# Side-chain chemistry at a YagK/YfjJ interface

The site on this bacterial YagK/YfjJ domain-containing protein posed a mixed chemical problem. A hydrophobic patch lay beside a group of basic side chains and a tyrosine-bearing loop, so an 82-residue minibinder had to meet nonpolar and charged surfaces together. All structures and binding effects described here were predicted by computation, and none was measured.

Target sequence: MKDIYLALVHARDSIDRPLALRYTLGLIDDHSFDIKKLTRKIRTIFKDAGYSFIYSFEHAENRGLHLEMILVINQAKYSPLTIFNLLRKIFFNMDGVEIHNEKYKTVSLNFHERKEEYITSGSKVGHSLKKTDQFSDCVYRASYLAKQEDKLQVKYKKTFGTITG

Starting binder: MRRLSEEEFERVAREFLRLFREKGVSLSERNFYSFLEENFMSPGGEITFEGFRFSVSEVLEMILSYLEAEGREEEAEALERR

Folding the sequences together gives this model.
């Protein structure tokens, strides 16, 4: 939790228009997914605009192995659709990602809008971290990335991490 | 995104694009979003089309992936423009 909070504070304080976006990526449970490759690509792509990235490997009986993510980007430089498209291409070219369509290069990547019943201010797309109530809600929702039940089956990896830039 | 067969993906993407063009507005994320909300939004806030349910984001993502794979780069770039 301290690391999540610090990553969100970094983004709020250092990015011009920080927008936090939530994703889930389906993984093949063959342990070939390389999180360091992902974090290196995120650092390279977003180093000039600023970012925070929070991830958690999770396993659920009805979903299998998956990666939960929060990516905070500069909304002045990137739209949510552009970010989704960048991530889709990154993941399509990574080992251990569940591919949905080879022709259209789609993967098991899901963008999560904020749930309407939880929105007290702002839009469905994500959390604008300069807004105090949205920042607080983002911290609260991000705490669910570390649900202990889902992590009990992911034994040999660092199950959670943050990077900032 | 809901998993669709390749044939289903092509059919849905083509039909959304065909119907969008009938509106006569320029292609952009804003205009496509409005098109979907005005024409396909169910009372529950989901997009219902040909027996499938999508969020607006899912449709936009599908259309973008389709345009790029079909080599329609100018349209893909236009869709990403706010």
């Amino acid at each position: 939790m301290k690391d999540i909070y610090l990553a969100l504070v970094h983004a709020r304080d250092s990015i011009d228009r920080p927008l936090a976006l939530r994703y889930t990526l389906g993984l093949i449970d063959d342990h070939s997914f390389d999180i360091k490759k992902l974090t290196r690509k995120i650092r390279t792509i977003f180093k000039d605009a600023g970012y925070s990235f929070i991830y958690s490997f999770e396993h659920a009986e009805n979903r299998g192995l998956h990666l939960e993510m929060i990516l905070v980007i500069n909304q002045a430089k990137y739209s949510p659709l552009t970010i989704f498209n960048l991530l889709r291409k990154i993941f399509f070219n990574m080992d251990g990602v569940e591919i949905h369509n080879e022709k259209y290069k789609t993967v098991s990547l899901n963008f999560h809008e904020r749930k309407e019943e939880y929105i007290t201010s702002g839009s469905k797309v994500g959390h604008s971290l300069k807004k105090t109530d949205q920042f607080s809600d983002c911290v609260y929702r991000a705490s669910y990335l570390a649900k202990q039940e889902d992590k009990l089956q992911v034994k040999y990896k660092k199950t959670f991490g943050t990077i900032t830039g | 995104m809901r998993r669709l067969s390749e044939e289903e993906f092509e059919r849905v993407a083509r039909e959304f694009l065909r119907l969008f063009r009938e509106k006569g507005v320029s292609l952009s994320e804003r205009n496509f979003y409005s098109f979907l909300e005005e024409n396909f939004m169910s009372p529950g806030g989901e997009i219902t089309f040909e027996g499938f349910r999508f969020s607006v984001s899912e449709v936009l993502e599908m259309i973008l992936s389709y345009l790029e794979a079909e080599g329609r780069e100018e349209e893909a770039e236009a869709l990403e423009r706010r």

Initially, binder helix 3 crossed the target's hydrophobic L81, F84 and F111 and reached its basic R88 and K89, while helix 1 met the loop around target Y104. Each round applied one or two replacements to the current lead.

## Helix 3 and its neighbours

In round 1, with A69->E, predicted binding came out stronger than for the starting design. The helix 3 alanine had rested against target Y104. Glutamate kept that contact and added salt bridges to target R88 and K105, plausibly suiting the local positive charge. Binder E70 also gained a hydrogen bond to target Y104, although binder E68 lost its bridge to R88. The variant became the current lead.

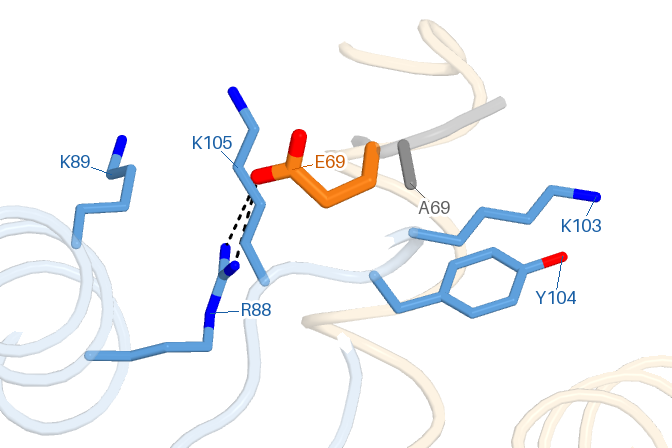
A69->E near target R88, Y104 and K105, with the old side chain gray, the new one orange and target residues blue. Dashes in these pictures mark polar contacts in a single prediction; the text follows the consensus of the predictions, so the two can differ.

In round 2, the variant with L60->V and L64->F was expected to bind far more weakly than the current lead. Both helix 3 leucines had touched target L81, with L64 also reaching target N85. No reliable pose emerged, so neither replacement could be blamed individually.

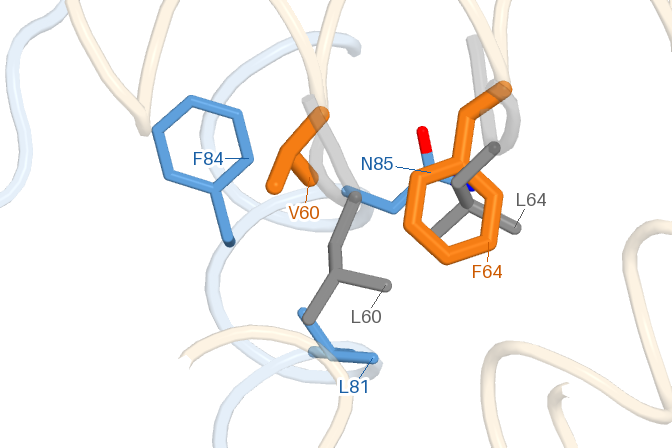
L60->V and L64->F beside target L81, F84 and N85.

In round 3, E37->H and S65->G enhanced predicted affinity, and both were carried forward. On helix 2, histidine formed a hydrogen bond with target E113, which the similarly charged glutamate, lacking any steady contact, may have repelled. On helix 3, glycine gave up the serine's hydrogen bond to target R88 and only grazed the surface. The pose shifted, bringing binder Y33 against target F111, and the credit could not be divided.

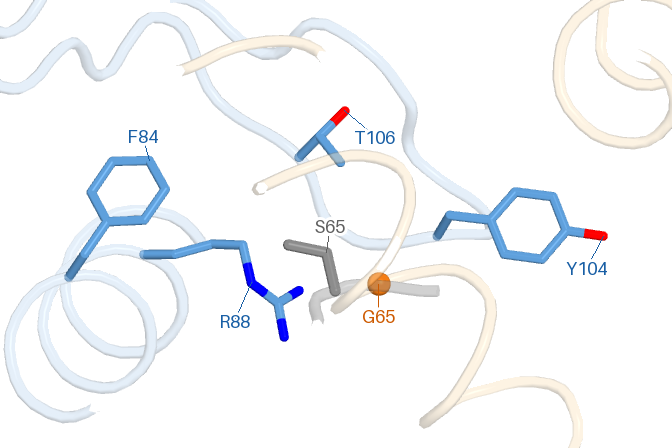
S65->G amid target F84, R88, Y104 and T106.

For M1->H with Y66->L in round 4, the computed verdict was strongly unfavorable. The terminal methionine had held no stable contact, whereas binder Y66 had lain against target Y104. Losing that aromatic pairing was a possible cause, but the variant could not be placed with confidence.

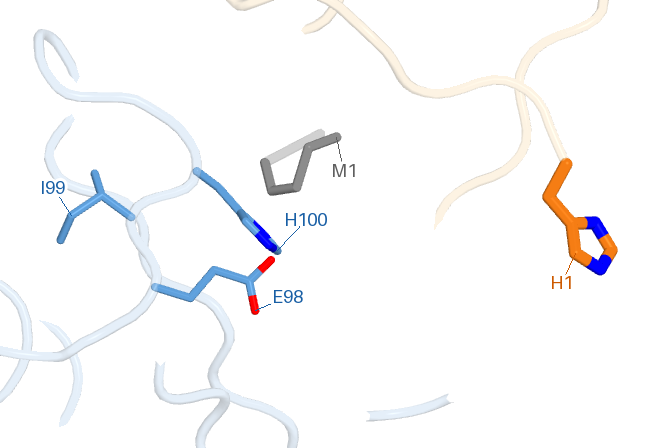
M1->H, overlaid on the earlier pose, near target E98, I99 and H100.

## The hydrophobic patch and the tyrosine loop

With E58->P and L79->F in round 5, modelled binding came out far weaker than for the current lead. On helix 4, phenylalanine only brushed target L81, where leucine had packed, and binder S57 and L60 moved from target F111 to F84. Position 58 made little contact either way, though proline may have distorted helix 3.

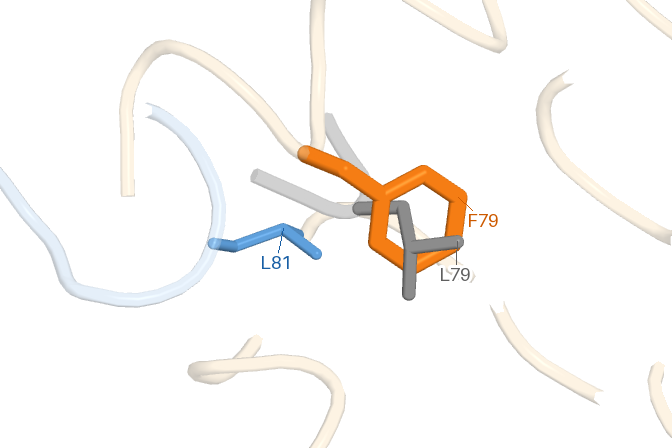
L79->F beside target L81.

The E6->P variant of round 6 was expected to bind more weakly than the current lead. The helix 1 glutamate had leaned on target K103, whereas proline found no lasting partner, and binder Y33 lost target V125. Removing an acid beside lysine, or disturbing the helix, could have explained the decline.

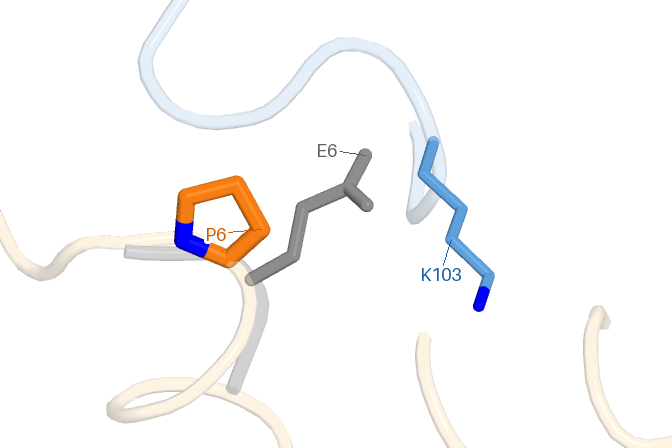
E6->P beside target K103.

In round 7, Y33->L and L60->V raised predicted affinity and entered the current lead. On helix 2, leucine exchanged the tyrosine's contacts with target F111 and V125 for S123. Valine retained target L81 and F111 and added F84, suggesting that the smaller pair fitted the patch more closely. Valine had also appeared in round 2, so that loss probably reflected L64->F or the different surrounding sequence.

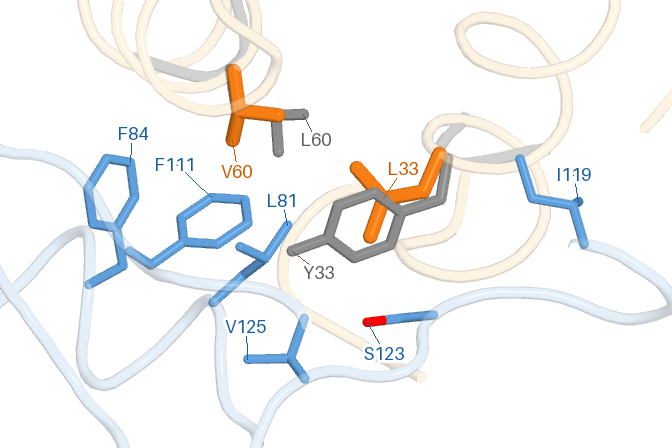
Y33->L and L60->V among target L81, F84, F111, S123 and V125.

For F9->E with E38->D in round 8, the predicted verdict was strongly unfavorable, and no dependable pose was found. Binder F9 had nestled against target N101, Y104 and T106, while E38 on helix 2 had no steady partner. Putting a charge in the ring's place seemed the likelier cause.

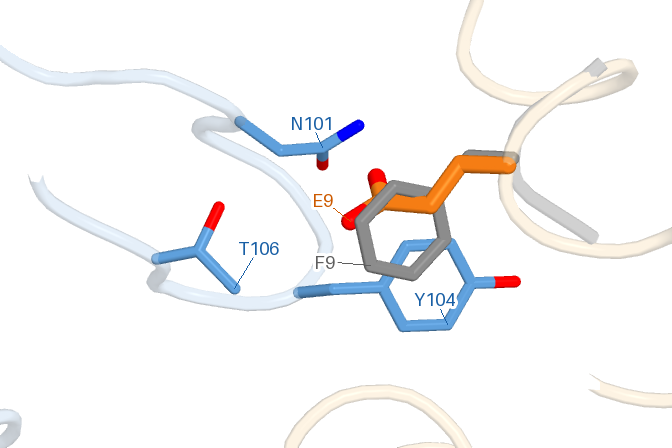
F9->E, overlaid on the earlier pose, with target N101, Y104 and T106.

With L33->F in round 9, computed binding came out far weaker than for the current lead. The ring left target S123 for L81 and F111, but binder V56 and V60 lost F111, and binder H37 lost its hydrogen bond to target E113. Phenylalanine apparently competed with helix 3 for the same surface.

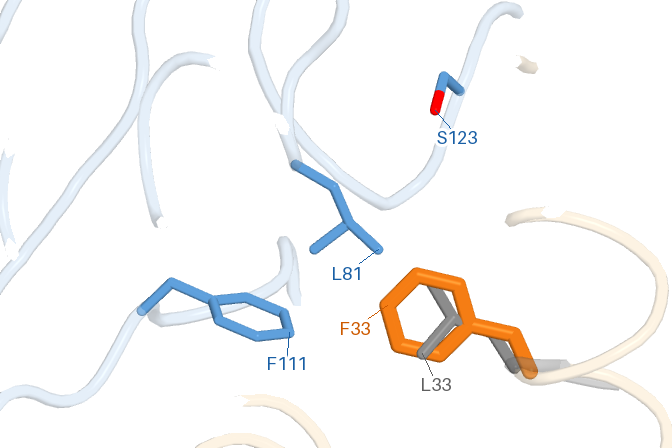
L33->F near target L81, F111 and S123.

In round 10, the variant with F9->L and H37->F was expected to bind much more weakly than the current lead. Leucine removed the ring beside target Y104, and phenylalanine could not reproduce histidine's hydrogen bond to target E113. Without a trustworthy pose, either explanation remained possible.

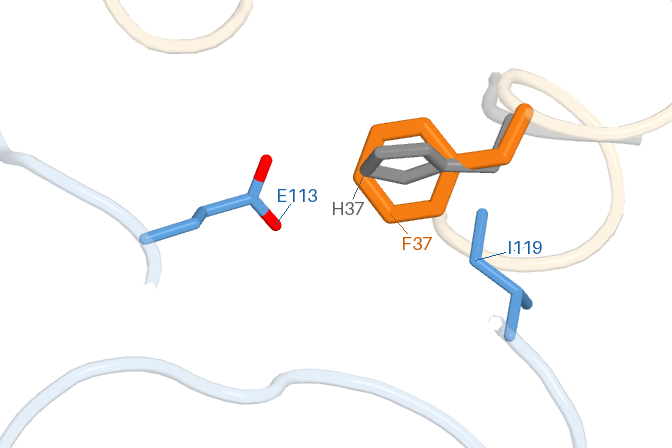
H37->F, overlaid on the earlier pose, near target E113 and I119.

The E29->A replacement of round 11 was roughly neutral for predicted affinity and was not retained. On helix 2, alanine kept the contact with target L81 but lost P80, while binder R82 gained target S79. The carboxylate therefore seemed to contribute little.

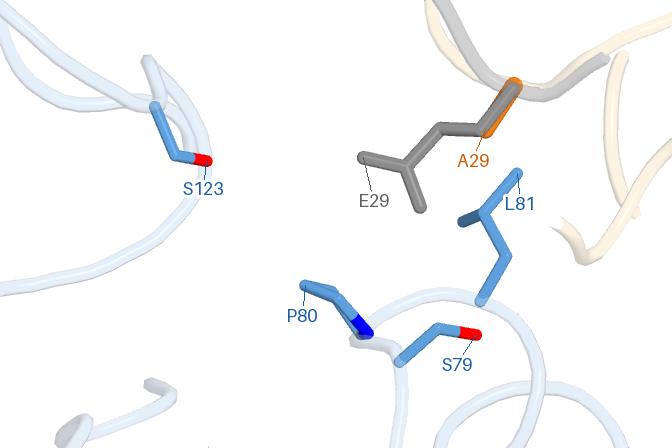
E29->A beside target S79, P80 and L81.

## Helix 3 and the basic side chains

For G65->Y with R82->V in round 12, the computed verdict was strongly unfavorable, with no credible pose. Glycine had skimmed target R88 and Y104, where tyrosine may not have fitted. Equally, valine lacked the reach and polar groups of the terminal arginine, which had hydrogen-bonded to target Q75 and touched P80.

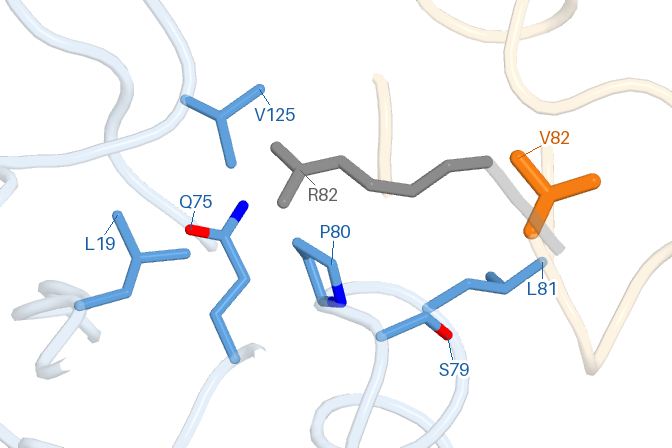
R82->V near target Q75, S79 and P80.

With Y66->M and E69->K in round 13, predicted binding came out far weaker than for the current lead. Methionine still touched target Y104, but lysine forfeited the salt bridge to target K105 and lay against K103, suggesting charge repulsion. Farther away, binder E29 and V60 lost target L81.

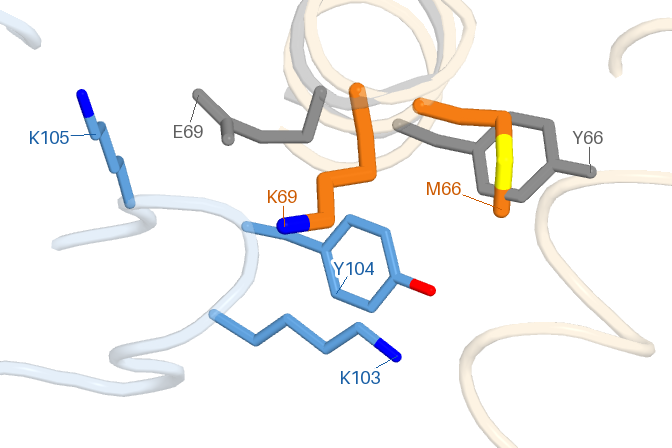
Y66->M and E69->K facing target K103, Y104 and K105.

In round 14, the variant with E61->D and E69->Q was expected to bind much more weakly than the current lead. Aspartate kept the hydrogen bond to the backbone of target V107 and gained a salt bridge to R88, whereas neutral glutamine lost the bridge to target K105. Together with round 13, this pointed to the charge at binder position 69, although neither round isolated it.

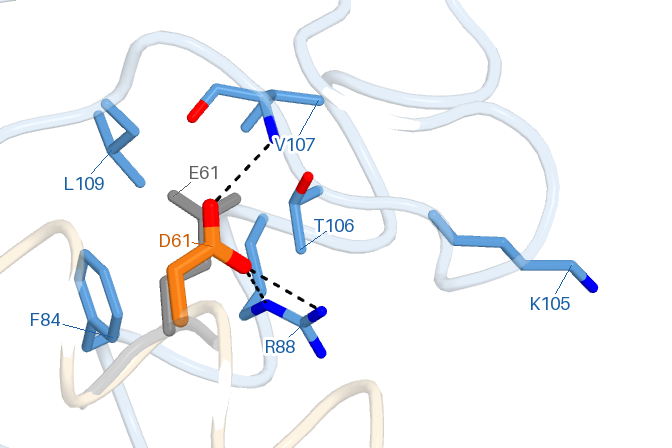
E61->D among target F84, R88, T106 and V107.

## The rim of the interface

In round 15, S55->G and L79->I reduced predicted affinity. Glycine removed the loop serine's hydrogen bond to target N110, and isoleucine scarcely reached target L81, perhaps because it branches closer to the backbone than leucine.

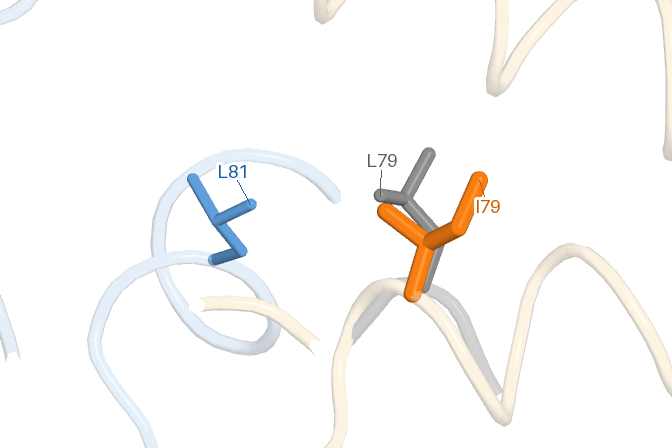
L79->I beside target L81.

For E6->D with H37->I in round 16, the modelled verdict was unfavorable. Aspartate stayed against target K103 and added a hydrogen bond to N101, but isoleucine lost the bond to target E113 and merely grazed K124. That loss may have outweighed the gain.

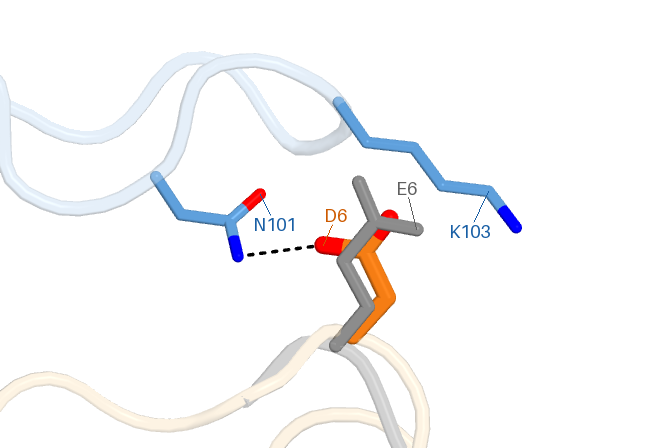
E6->D with target N101 and K103.

With F9->I and E68->K in round 17, computed binding came out far weaker than for the current lead, and the pose was unresolved. Binder E68 had hydrogen-bonded to target N85 and formed salt bridges with R88 and K89, which lysine would probably repel. Isoleucine also removed the ring beside target Y104.

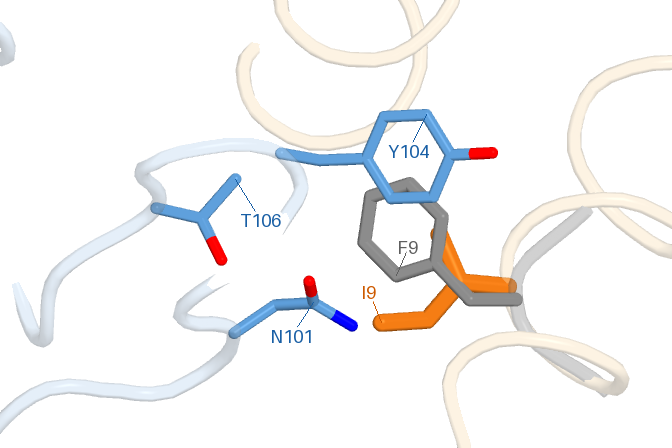
F9->I, overlaid on the earlier pose, with target N101, Y104 and T106.

In round 18, the variant with E6->M and S55->A was expected to bind far more weakly than the current lead. The replacements removed an acid beside target K103 and a hydroxyl beside target N110. No reliable pose remained, and these contacts did not clearly explain so large a decline.

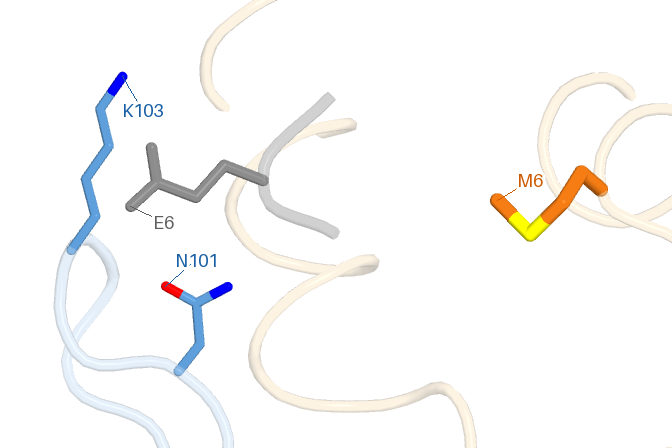
E6->M, overlaid on the earlier pose, near target N101 and K103.

## The interface as a whole

The best design was that of round 7, which carried Y33->L, E37->H, L60->V, S65->G and A69->E. It was predicted to bind far better than the start, with a confidently modelled interface.

Final binder: MRRLSEEEFERVAREFLRLFREKGVSLSERNFLSFLHENFMSPGGEITFEGFRFSVSEVVEMILGYLEEEGREEEAEALERR

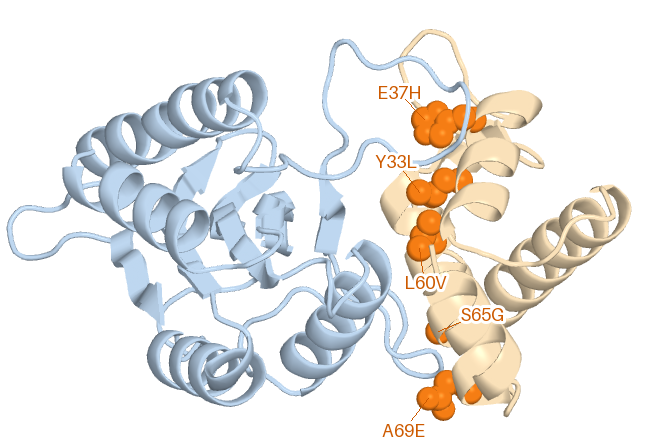
The final complex, with the target pale blue, the binder pale orange and side chains that differ from the start as orange spheres.

The predictions favored acids on binder helix 3 facing the target's basic residues, with E68 at R88 and K89, and E69 at K105. Only A69->E was shown to help on its own. Over target L81, F84 and F111, they favored modest aliphatic side chains, namely binder V56, V60 and L79, with L33 and L64 alongside. They also favored keeping the binder's aromatic F9 and Y66 against target Y104, a small residue at position 65, and the hydrogen-bonding H37 and S55 opposite target E113 and N110, although this evidence came from paired replacements.

The predictions disfavored phenylalanine at binder position 33 and proline at position 6. Less certainly, they argued against proline within helix 3, added bulk at positions 64 and 65, and lysine at positions 68 and 69, where the target was already positively charged.